Engineer: The target is CRISPR system Cascade subunit CasB from Nocardiopsaceae.

Target sequence: MTQPPTNESRTDLETAVGAAVDRRVGSLQGGYIADTSSAVSALAQLRGGAGKLPHDTPELWGLTCDIADYTRPGWSEEDEKQADTAVHIALTLYALHQQSHREHRMHQRPSRNNGRPRNHDVGRAVRALMSGPEIDEPLRQRLVQAGKATSVATLAFRLRGIVQLLRRDAIPLDYGLLADHLFMWQRPGGRGRVRAAWGRGFTAHRPAPSGDPADTDSDAETEADSESAHPTK

Starting nanobody, numbered sequentially along the chain: QVKLEESGGGLVQAGGSLRLSCAASGRTSSIYFNGWFRQTPGKERELVAAISTSRNKIHYADSVKGRFTISRDNAKSTVYLQMNSLKPEDTAVYYCAAILSGEFHFYWGPGTQVTVSS

This is the structural model for those sequences.
Amino acid sequence: MTQPPTNESRTDLETAVGAAVDRRVGSLQGGYIADTSSAVSALAQLRGGAGKLPHDTPELWGLTCDIADYTRPGWSEEDEKQADTAVHIALTLYALHQQSHREHRMHQRPSRNNGRPRNHDVGRAVRALMSGPEIDEPLRQRLVQAGKATSVATLAFRLRGIVQLLRRDAIPLDYGLLADHLFMWQRPGGRGRVRAAWGRGFTAHRPAPSGDPADTDSDAETEADSESAHPTK
Amino acid sequence: QVKLEESGGGLVQAGGSLRLSCAASGRTSSIYFNGWFRQTPGKERELVAAISTSRNKIHYADSVKGRFTISRDNAKSTVYLQMNSLKPEDTAVYYCAAILSGEFHFYWGPGTQVTVSS
Repeated sequence: MTQPPTNESRTDLETAVGAAVDRRVGSLQGGYIADTSSAVSALAQLRGGAGKLPHDTPELWGLTCDIADYTRPGWSEEDEKQADTAVHIALTLYALHQQSHREHRMHQRPSRNNGRPRNHDVGRAVRALMSGPEIDEPLRQRLVQAGKATSVATLAFRLRGIVQLLRRDAIPLDYGLLADHLFMWQRPGGRGRVRAAWGRGFTAHRPAPSGDPADTDSDAETEADSESAHPTK
Repeated sequence: QVKLEESGGGLVQAGGSLRLSCAASGRTSSIYFNGWFRQTPGKERELVAAISTSRNKIHYADSVKGRFTISRDNAKSTVYLQMNSLKPEDTAVYYCAAILSGEFHFYWGPGTQVTVSS
């Protein structure tokens, strides 16, 4: 959109990936809900790659993001490979998540309410699977086991299991943020930062009251029109 | 919209070579992915080789590694498949494919027949 970041740290590098994924997923989502045949077909193909790595599904390379959308001059091959991996995992998991949801957006950007962003991160999403104030320990353990992954392949596989549960219950996720977290996870010191972010999301969520609650200080169900790259409902 | 046209197919003896070309016209500056696929009678279309125009990322199917080479000439909006050491099992209709940035479907050429006689 405007100038790319200059003099940017590793944090700015990390946000470029999420921005590209948000734009691509937003376009796919809009097309899918509108019943556009190309979007429906693309999602069907992409979900076959969920839980896998890019080199396992080369037929999907044309369906994810244009690599120019999230790489910069001067990036190393390793930077680009890690970004590719993050983009692929996020896009294919999104396709799995959106399956059969023709009227609901499974990808949602955070809204700003009372000046505080309400993130749809993995930790918050897992907590939302729990209907009451009590912690469902088996579900919490799924989050813990994803956070303990020692390879990005294992992480992708464990996230696939979590996303299947999110799909069942129609709980949205911010796939741009997920892509940034997947990229960060592959970087030095990144695993701990991602675990901490998901832990904060898990503890910050409050169960929604029954019905369609107003956005209160303790509730974080978003219907906000917060996506900057694509129109949404 | 892009239009893709393959050329260079034909009949060749086993061990021989062919060079396929795929000329693109239309909104070619938006193409960021090209692939060559092939289809034999009674079978599904399979990916043979792929190249990303955003960076030189290339993939080959295991059955053609070391024998086939994909390349592109961006100035001519043309993608090539050099096929060496051809085998009878390479006999198929070869299709050029492209995806444009921002779109979700393949554009296909009409295909070109490659026949490798033993």

Analyst: All structures and binding effects here are computed, and would need experiments to confirm them.

Engineer: Does Ser54Tyr/Phe104Met make the binder stick better?

Analyst: No, predicted binding is far worse. In the starting binder, CDR2 Ser54 hydrogen-bonds to target Asp66, while CDR3 Phe104 rests against target Arg24, Ser27, Leu28, Ser38 and Ala39. The variant cannot be placed reliably, so its contacts are unknown.

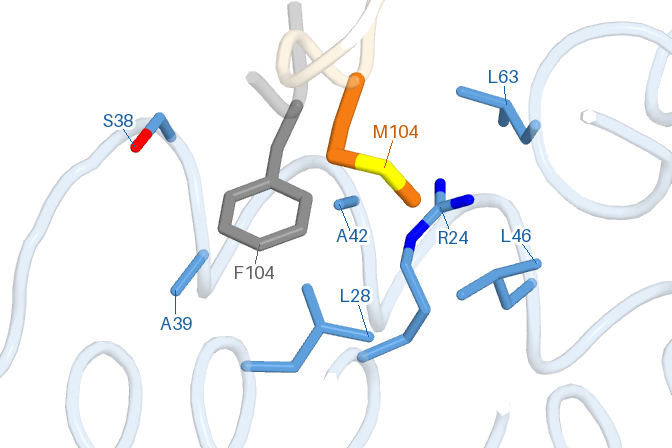
Phe104Met is shown with the old side chain gray, the new one orange, and target residues including Arg24, Leu28 and Ser38 blue. Here and below, any dashes link polar atoms that lie close in one sampled model; some don't hold up in repeat predictions, and the text doesn't count them.

Engineer: Does Phe104Ser alone weaken binding?

Analyst: Yes, greatly, in the prediction. No dependable pose emerges, but a small polar serine probably cannot cover the patch that the phenylalanine ring does.

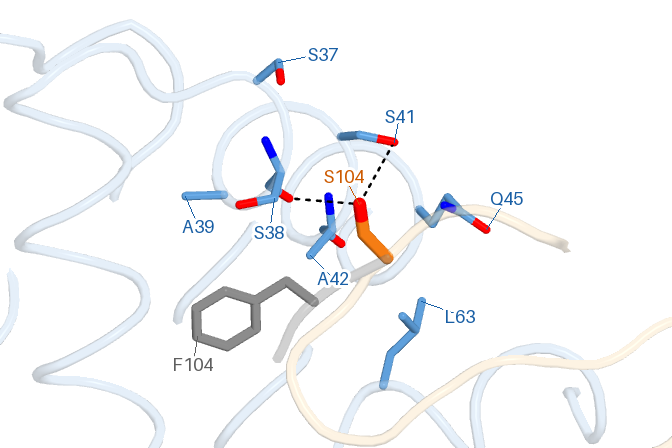
Phe104Ser is shown near target Ser38, Ala39 and Ala42.

Engineer: With Tyr32Glu/Phe104Leu, does the binder become less sticky?

Analyst: Yes, it is predicted to be much less sticky. CDR1 Tyr32 originally touches target Asp66 and hydrogen-bonds to the Gly62 backbone. Glutamate might repel that aspartate, but the pose is uncertain and the two changes cannot be separated.

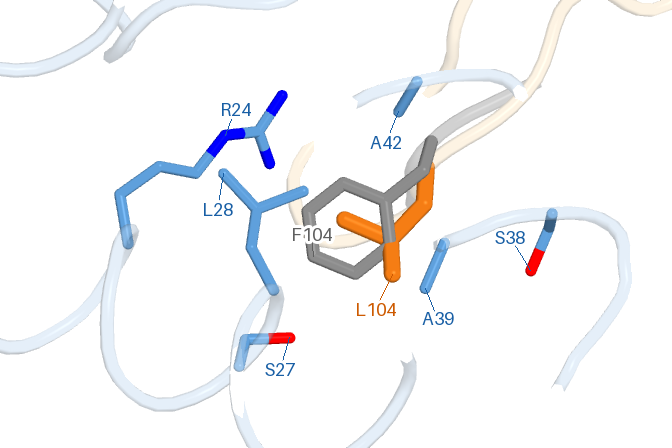
Phe104Leu is shown near target Arg24, Ser27 and Leu28.

Engineer: Does Ser54Tyr/Ile99Leu improve binding?

Analyst: No, computed binding is far worse. Binder Ser54 sits against target Ile67, and CDR3 Ile99 against target Gly62 and Leu63. Added bulk or altered branching could spoil the fit, though there is no trustworthy pose to check.

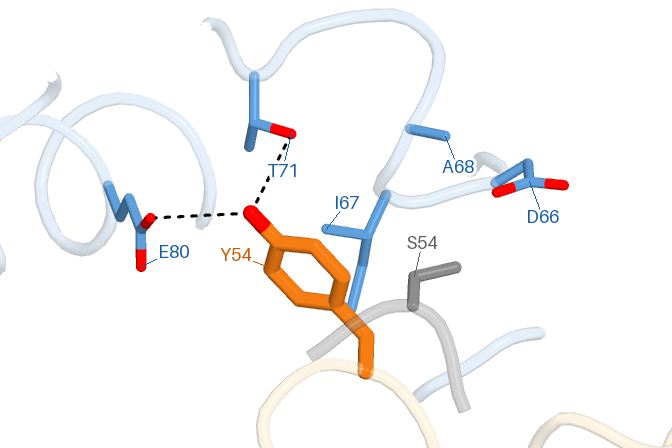
Ser54Tyr is shown near target Asp66, Ile67 and Thr71.

Engineer: Does Ser52Leu/Lys57Tyr weaken binding?

Analyst: No, it strengthens predicted binding and becomes the incumbent, the design that further changes build on. In CDR2, Ser52 only grazes target Ile67, whereas leucine lies against both Ile67 and Trp61. Binder Tyr57 keeps lysine's contact with Trp61 and replaces its salt bridge to target Asp84 with a hydrogen bond. Better nonpolar cover around Trp61 may explain the gain, with either change contributing.

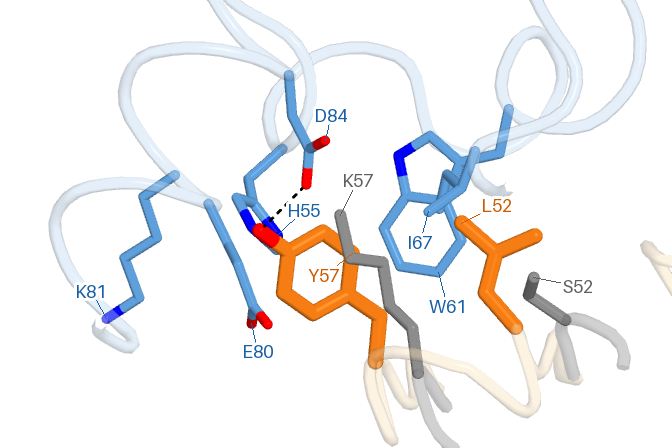
Ser52Leu/Lys57Tyr is shown near target Trp61, Ile67 and Asp84.

Engineer: Does adding Ser101Thr make the binder less sticky?

Analyst: Yes, much less sticky, as modelled. CDR3 Ser101 hydrogen-bonds to target Asp66, while threonine hardly reaches it. The extra methyl may disturb that bond's geometry in this setting.

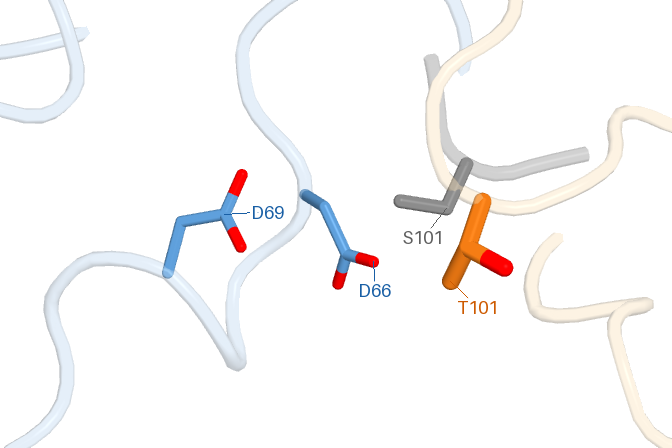
Ser101Thr is shown near target Asp66 and Asp69.

Engineer: Does Leu52Gln/Glu103Pro make it stick better?

Analyst: No, expected binding is far worse, with no reliable pose. Glutamine puts a polar group where leucine meets target Trp61 and Ile67. Proline could distort CDR3, where the Glu103 backbone hydrogen-bonds to target Arg24.

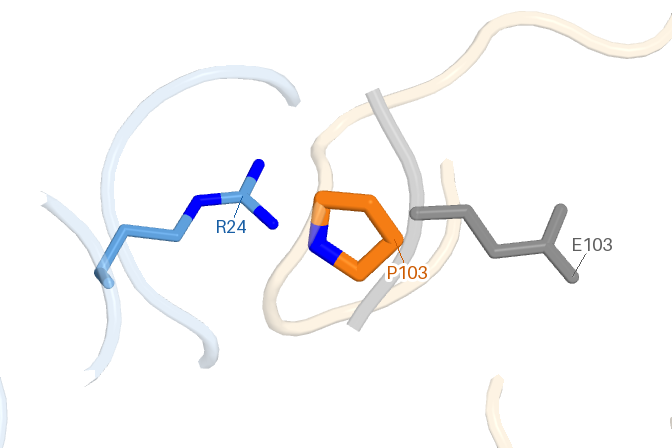
Glu103Pro is laid onto the earlier design's pose beside target Arg24.

Engineer: Does Tyr57Arg/Phe104Leu weaken binding?

Analyst: Yes, the predicted loss is large. Binder Arg57 still touches target Trp61 but loses Asp84, despite their opposite charges. Binder Leu104 keeps target Leu28, Ser38 and Ala39 but loses Arg24 and Ser27. Elsewhere, binder Arg55 loses its hydrogen bond to target Thr71, while Tyr32 gains one to the target's Ile67 backbone.

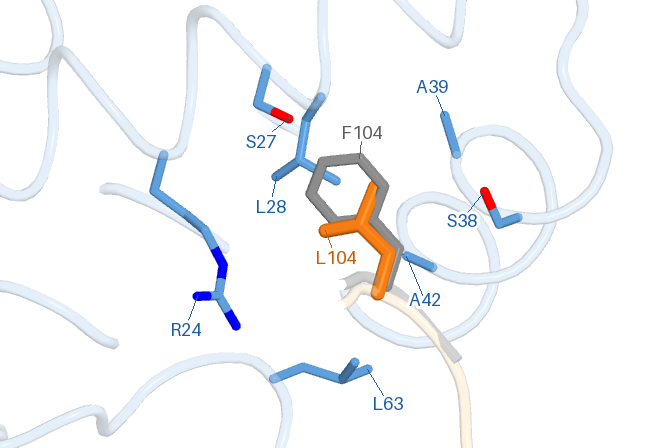
Phe104Leu is shown near target Leu28, Ser38 and Ala39.

Engineer: With Tyr32Asn/Phe104Leu, does the binder become less sticky?

Analyst: No, it is predicted to be stickier, and both changes join the incumbent. Binder Asn32 gives up tyrosine's contacts with target Gly62 and Asp66, and Leu104 meets target Arg24, Leu28 and Ala42. The binder's Glu103 backbone also loses its bond to Arg24. These contacts, mostly losses, do not explain the improvement.

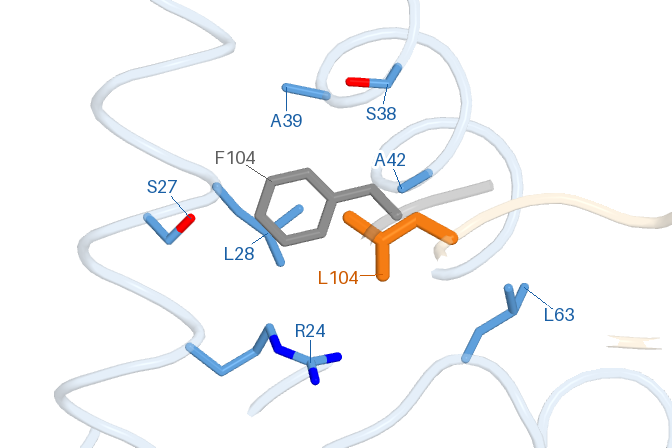
Phe104Leu is shown near target Arg24, Leu28 and Ala42.

Engineer: On this incumbent, does Ser101Thr improve binding?

Analyst: Yes, modelled binding improves, and the change is kept. Here serine only brushes target Asp66, while threonine settles against it. With no serine hydrogen bond left to lose, the methyl may now add useful contact, which would explain why the same change fares differently.

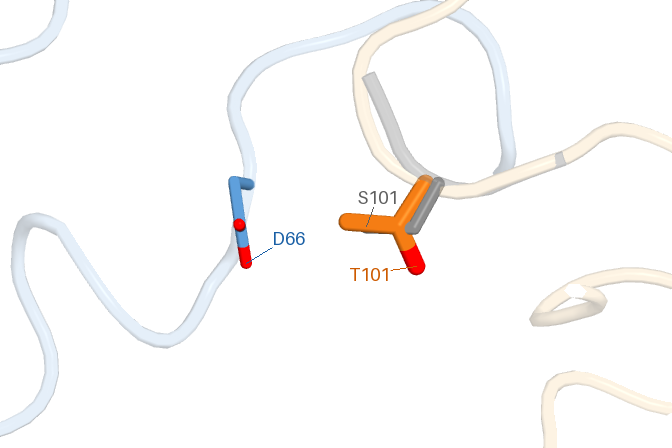
Ser101Thr is shown beside target Asp66.

Engineer: Does Arg55Leu/Thr101Ile weaken binding?

Analyst: Yes, it does in the prediction. CDR2 Arg55 forms salt bridges with target Glu80 and Asp84 and a hydrogen bond to Thr71. Leucine stays against that surface but makes none of those bonds, and binder Ile101 scarcely meets target Asp66. New contacts with target Cys65 apparently fail to compensate.

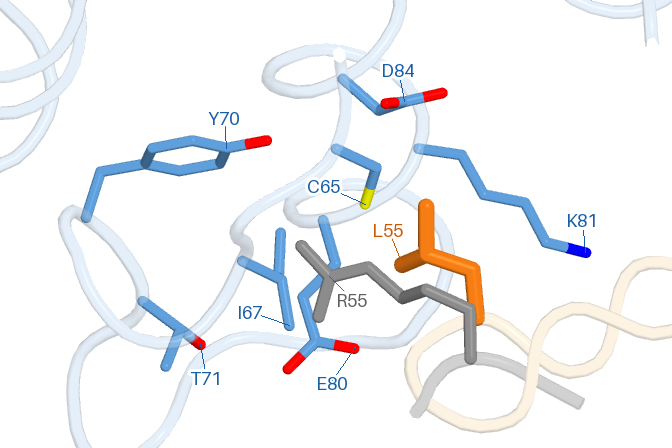
Arg55Leu is shown near target Thr71, Glu80 and Asp84.

Engineer: Does Leu104Tyr leave the binder less sticky?

Analyst: No, it is computed to be stickier and becomes the incumbent. Leucine touches target Leu28 and Ala42, whereas tyrosine lies against Arg24, Leu63 and Cys65 and hydrogen-bonds to the Asp66 backbone. A ring with a polar tip seems to suit this patch, offering both broad contact and an anchor.

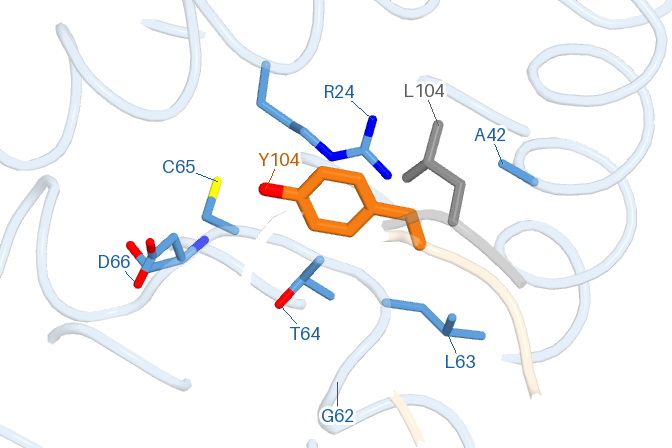
Leu104Tyr is shown near target Arg24, Leu63, Cys65 and Asp66.

Engineer: Does Ile99Lys make it stick better?

Analyst: No, predicted binding is far worse. Lysine hydrogen-bonds to the backbone of target Glu59 and Trp61 but abandons isoleucine's fit against Gly62 and Leu63. Those bonds probably cannot repay the lost nonpolar contact and the cost of taking a charge out of water.

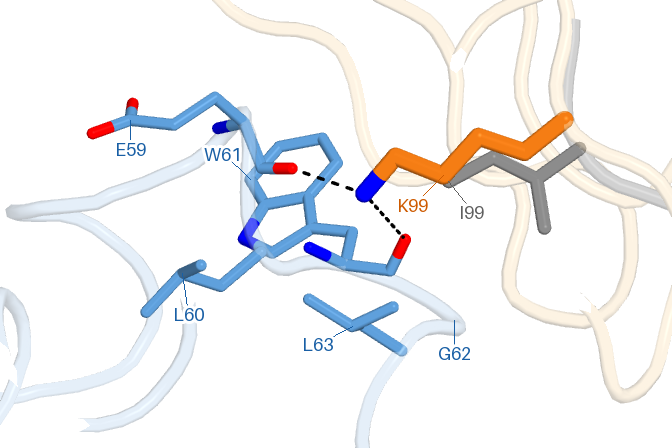
Ile99Lys is shown near target Glu59, Trp61, Gly62 and Leu63.

Engineer: Does Tyr57Phe/Tyr104Leu weaken binding?

Analyst: Yes, modelled binding drops sharply. Without the hydroxyl, binder Phe57 keeps target Trp61 but loses Asp84. Binder Leu104 touches only target Leu28 and lacks the bond to Asp66. Returning to leucine undoes an earlier gain, so the separate cost of Phe57 is unclear.

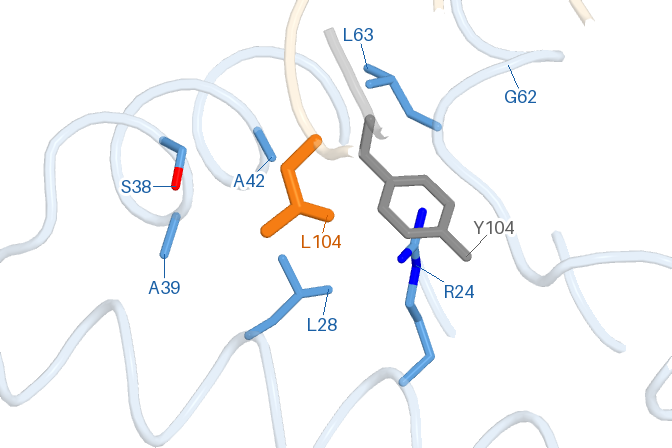
Tyr104Leu is shown near target Arg24, Leu28 and Leu63.

Engineer: With Ile99Leu alone, does the binder become less sticky?

Analyst: Yes, far less sticky by prediction, although leucine still meets target Gly62 and Leu63. Binder Tyr104 trades Leu63 for target Ser27, Leu28 and Ser38, and binder Phe106 loses target Glu59. Isoleucine's branching may help hold the rest of CDR3 in position.

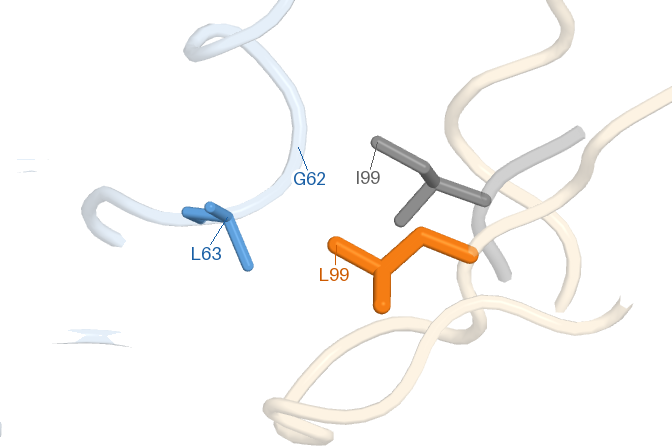
Ile99Leu is shown beside target Gly62 and Leu63.

Engineer: Does His105Gln improve binding?

Analyst: No, predicted binding stays roughly where it was, and the incumbent keeps histidine. Either side chain at this CDR3 position only skims target Leu63, so there is probably little to gain or lose.

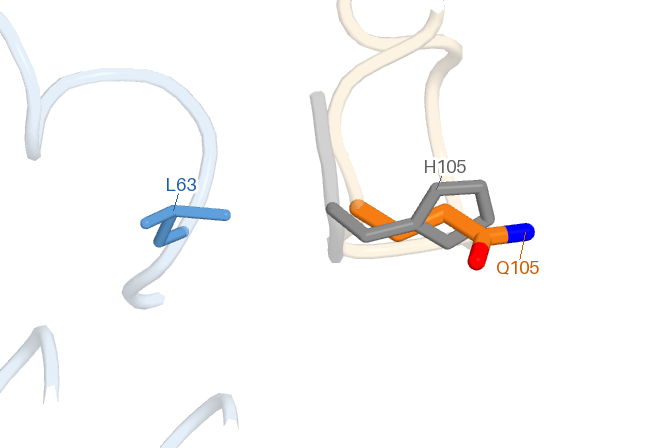
His105Gln is shown beside target Leu63.

Engineer: Which design comes out best overall?

Analyst: The one carrying Tyr32Asn/Ser52Leu/Lys57Tyr/Ser101Thr/Phe104Tyr. It is predicted to bind far better than the start, with a confidently modelled interface.

Its sequence: QVKLEESGGGLVQAGGSLRLSCAASGRTSSINFNGWFRQTPGKERELVAAILTSRNYIHYADSVKGRFTISRDNAKSTVYLQMNSLKPEDTAVYYCAAILTGEYHFYWGPGTQVTVSS

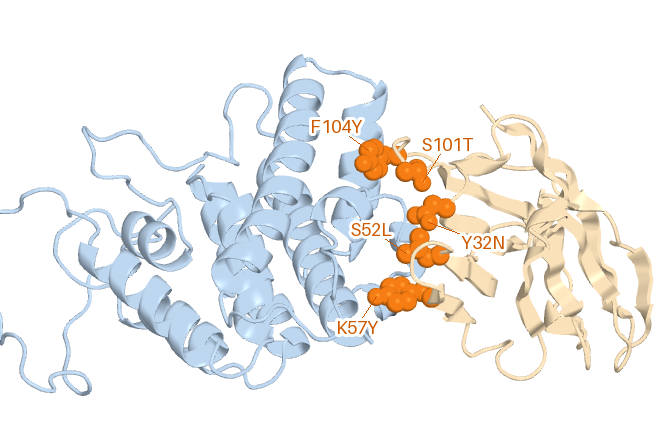
The final complex shows the target in pale blue and the binder in pale orange, with side chains that differ from the start as orange spheres.

Engineer: What does this target want from a binder?

Analyst: The predictions favor nonpolar and aromatic cover around target Trp61, supplied by binder Phe33, Leu52, Tyr57 and His59. The target's helical Glu80 and Asp84 suit charged or polar partners, here binder Arg55 and, for Asp84, the Tyr57 hydroxyl.

Along the target loop from Gly62 to Asp66, they favor a CDR3 with isoleucine at 99, tyrosine at 104 and threonine at 101, though threonine helps only after the Tyr32Asn/Phe104Leu change. Binder position 105 tolerates glutamine, and 32 need not touch the target.

They argue against lysine or even leucine at 99 and against serine at 104. Less directly, since the evidence comes from paired changes, they also discourage tyrosine at 54, glutamine at 52, proline at 103, and removing the polar bonds made by 55 and 57.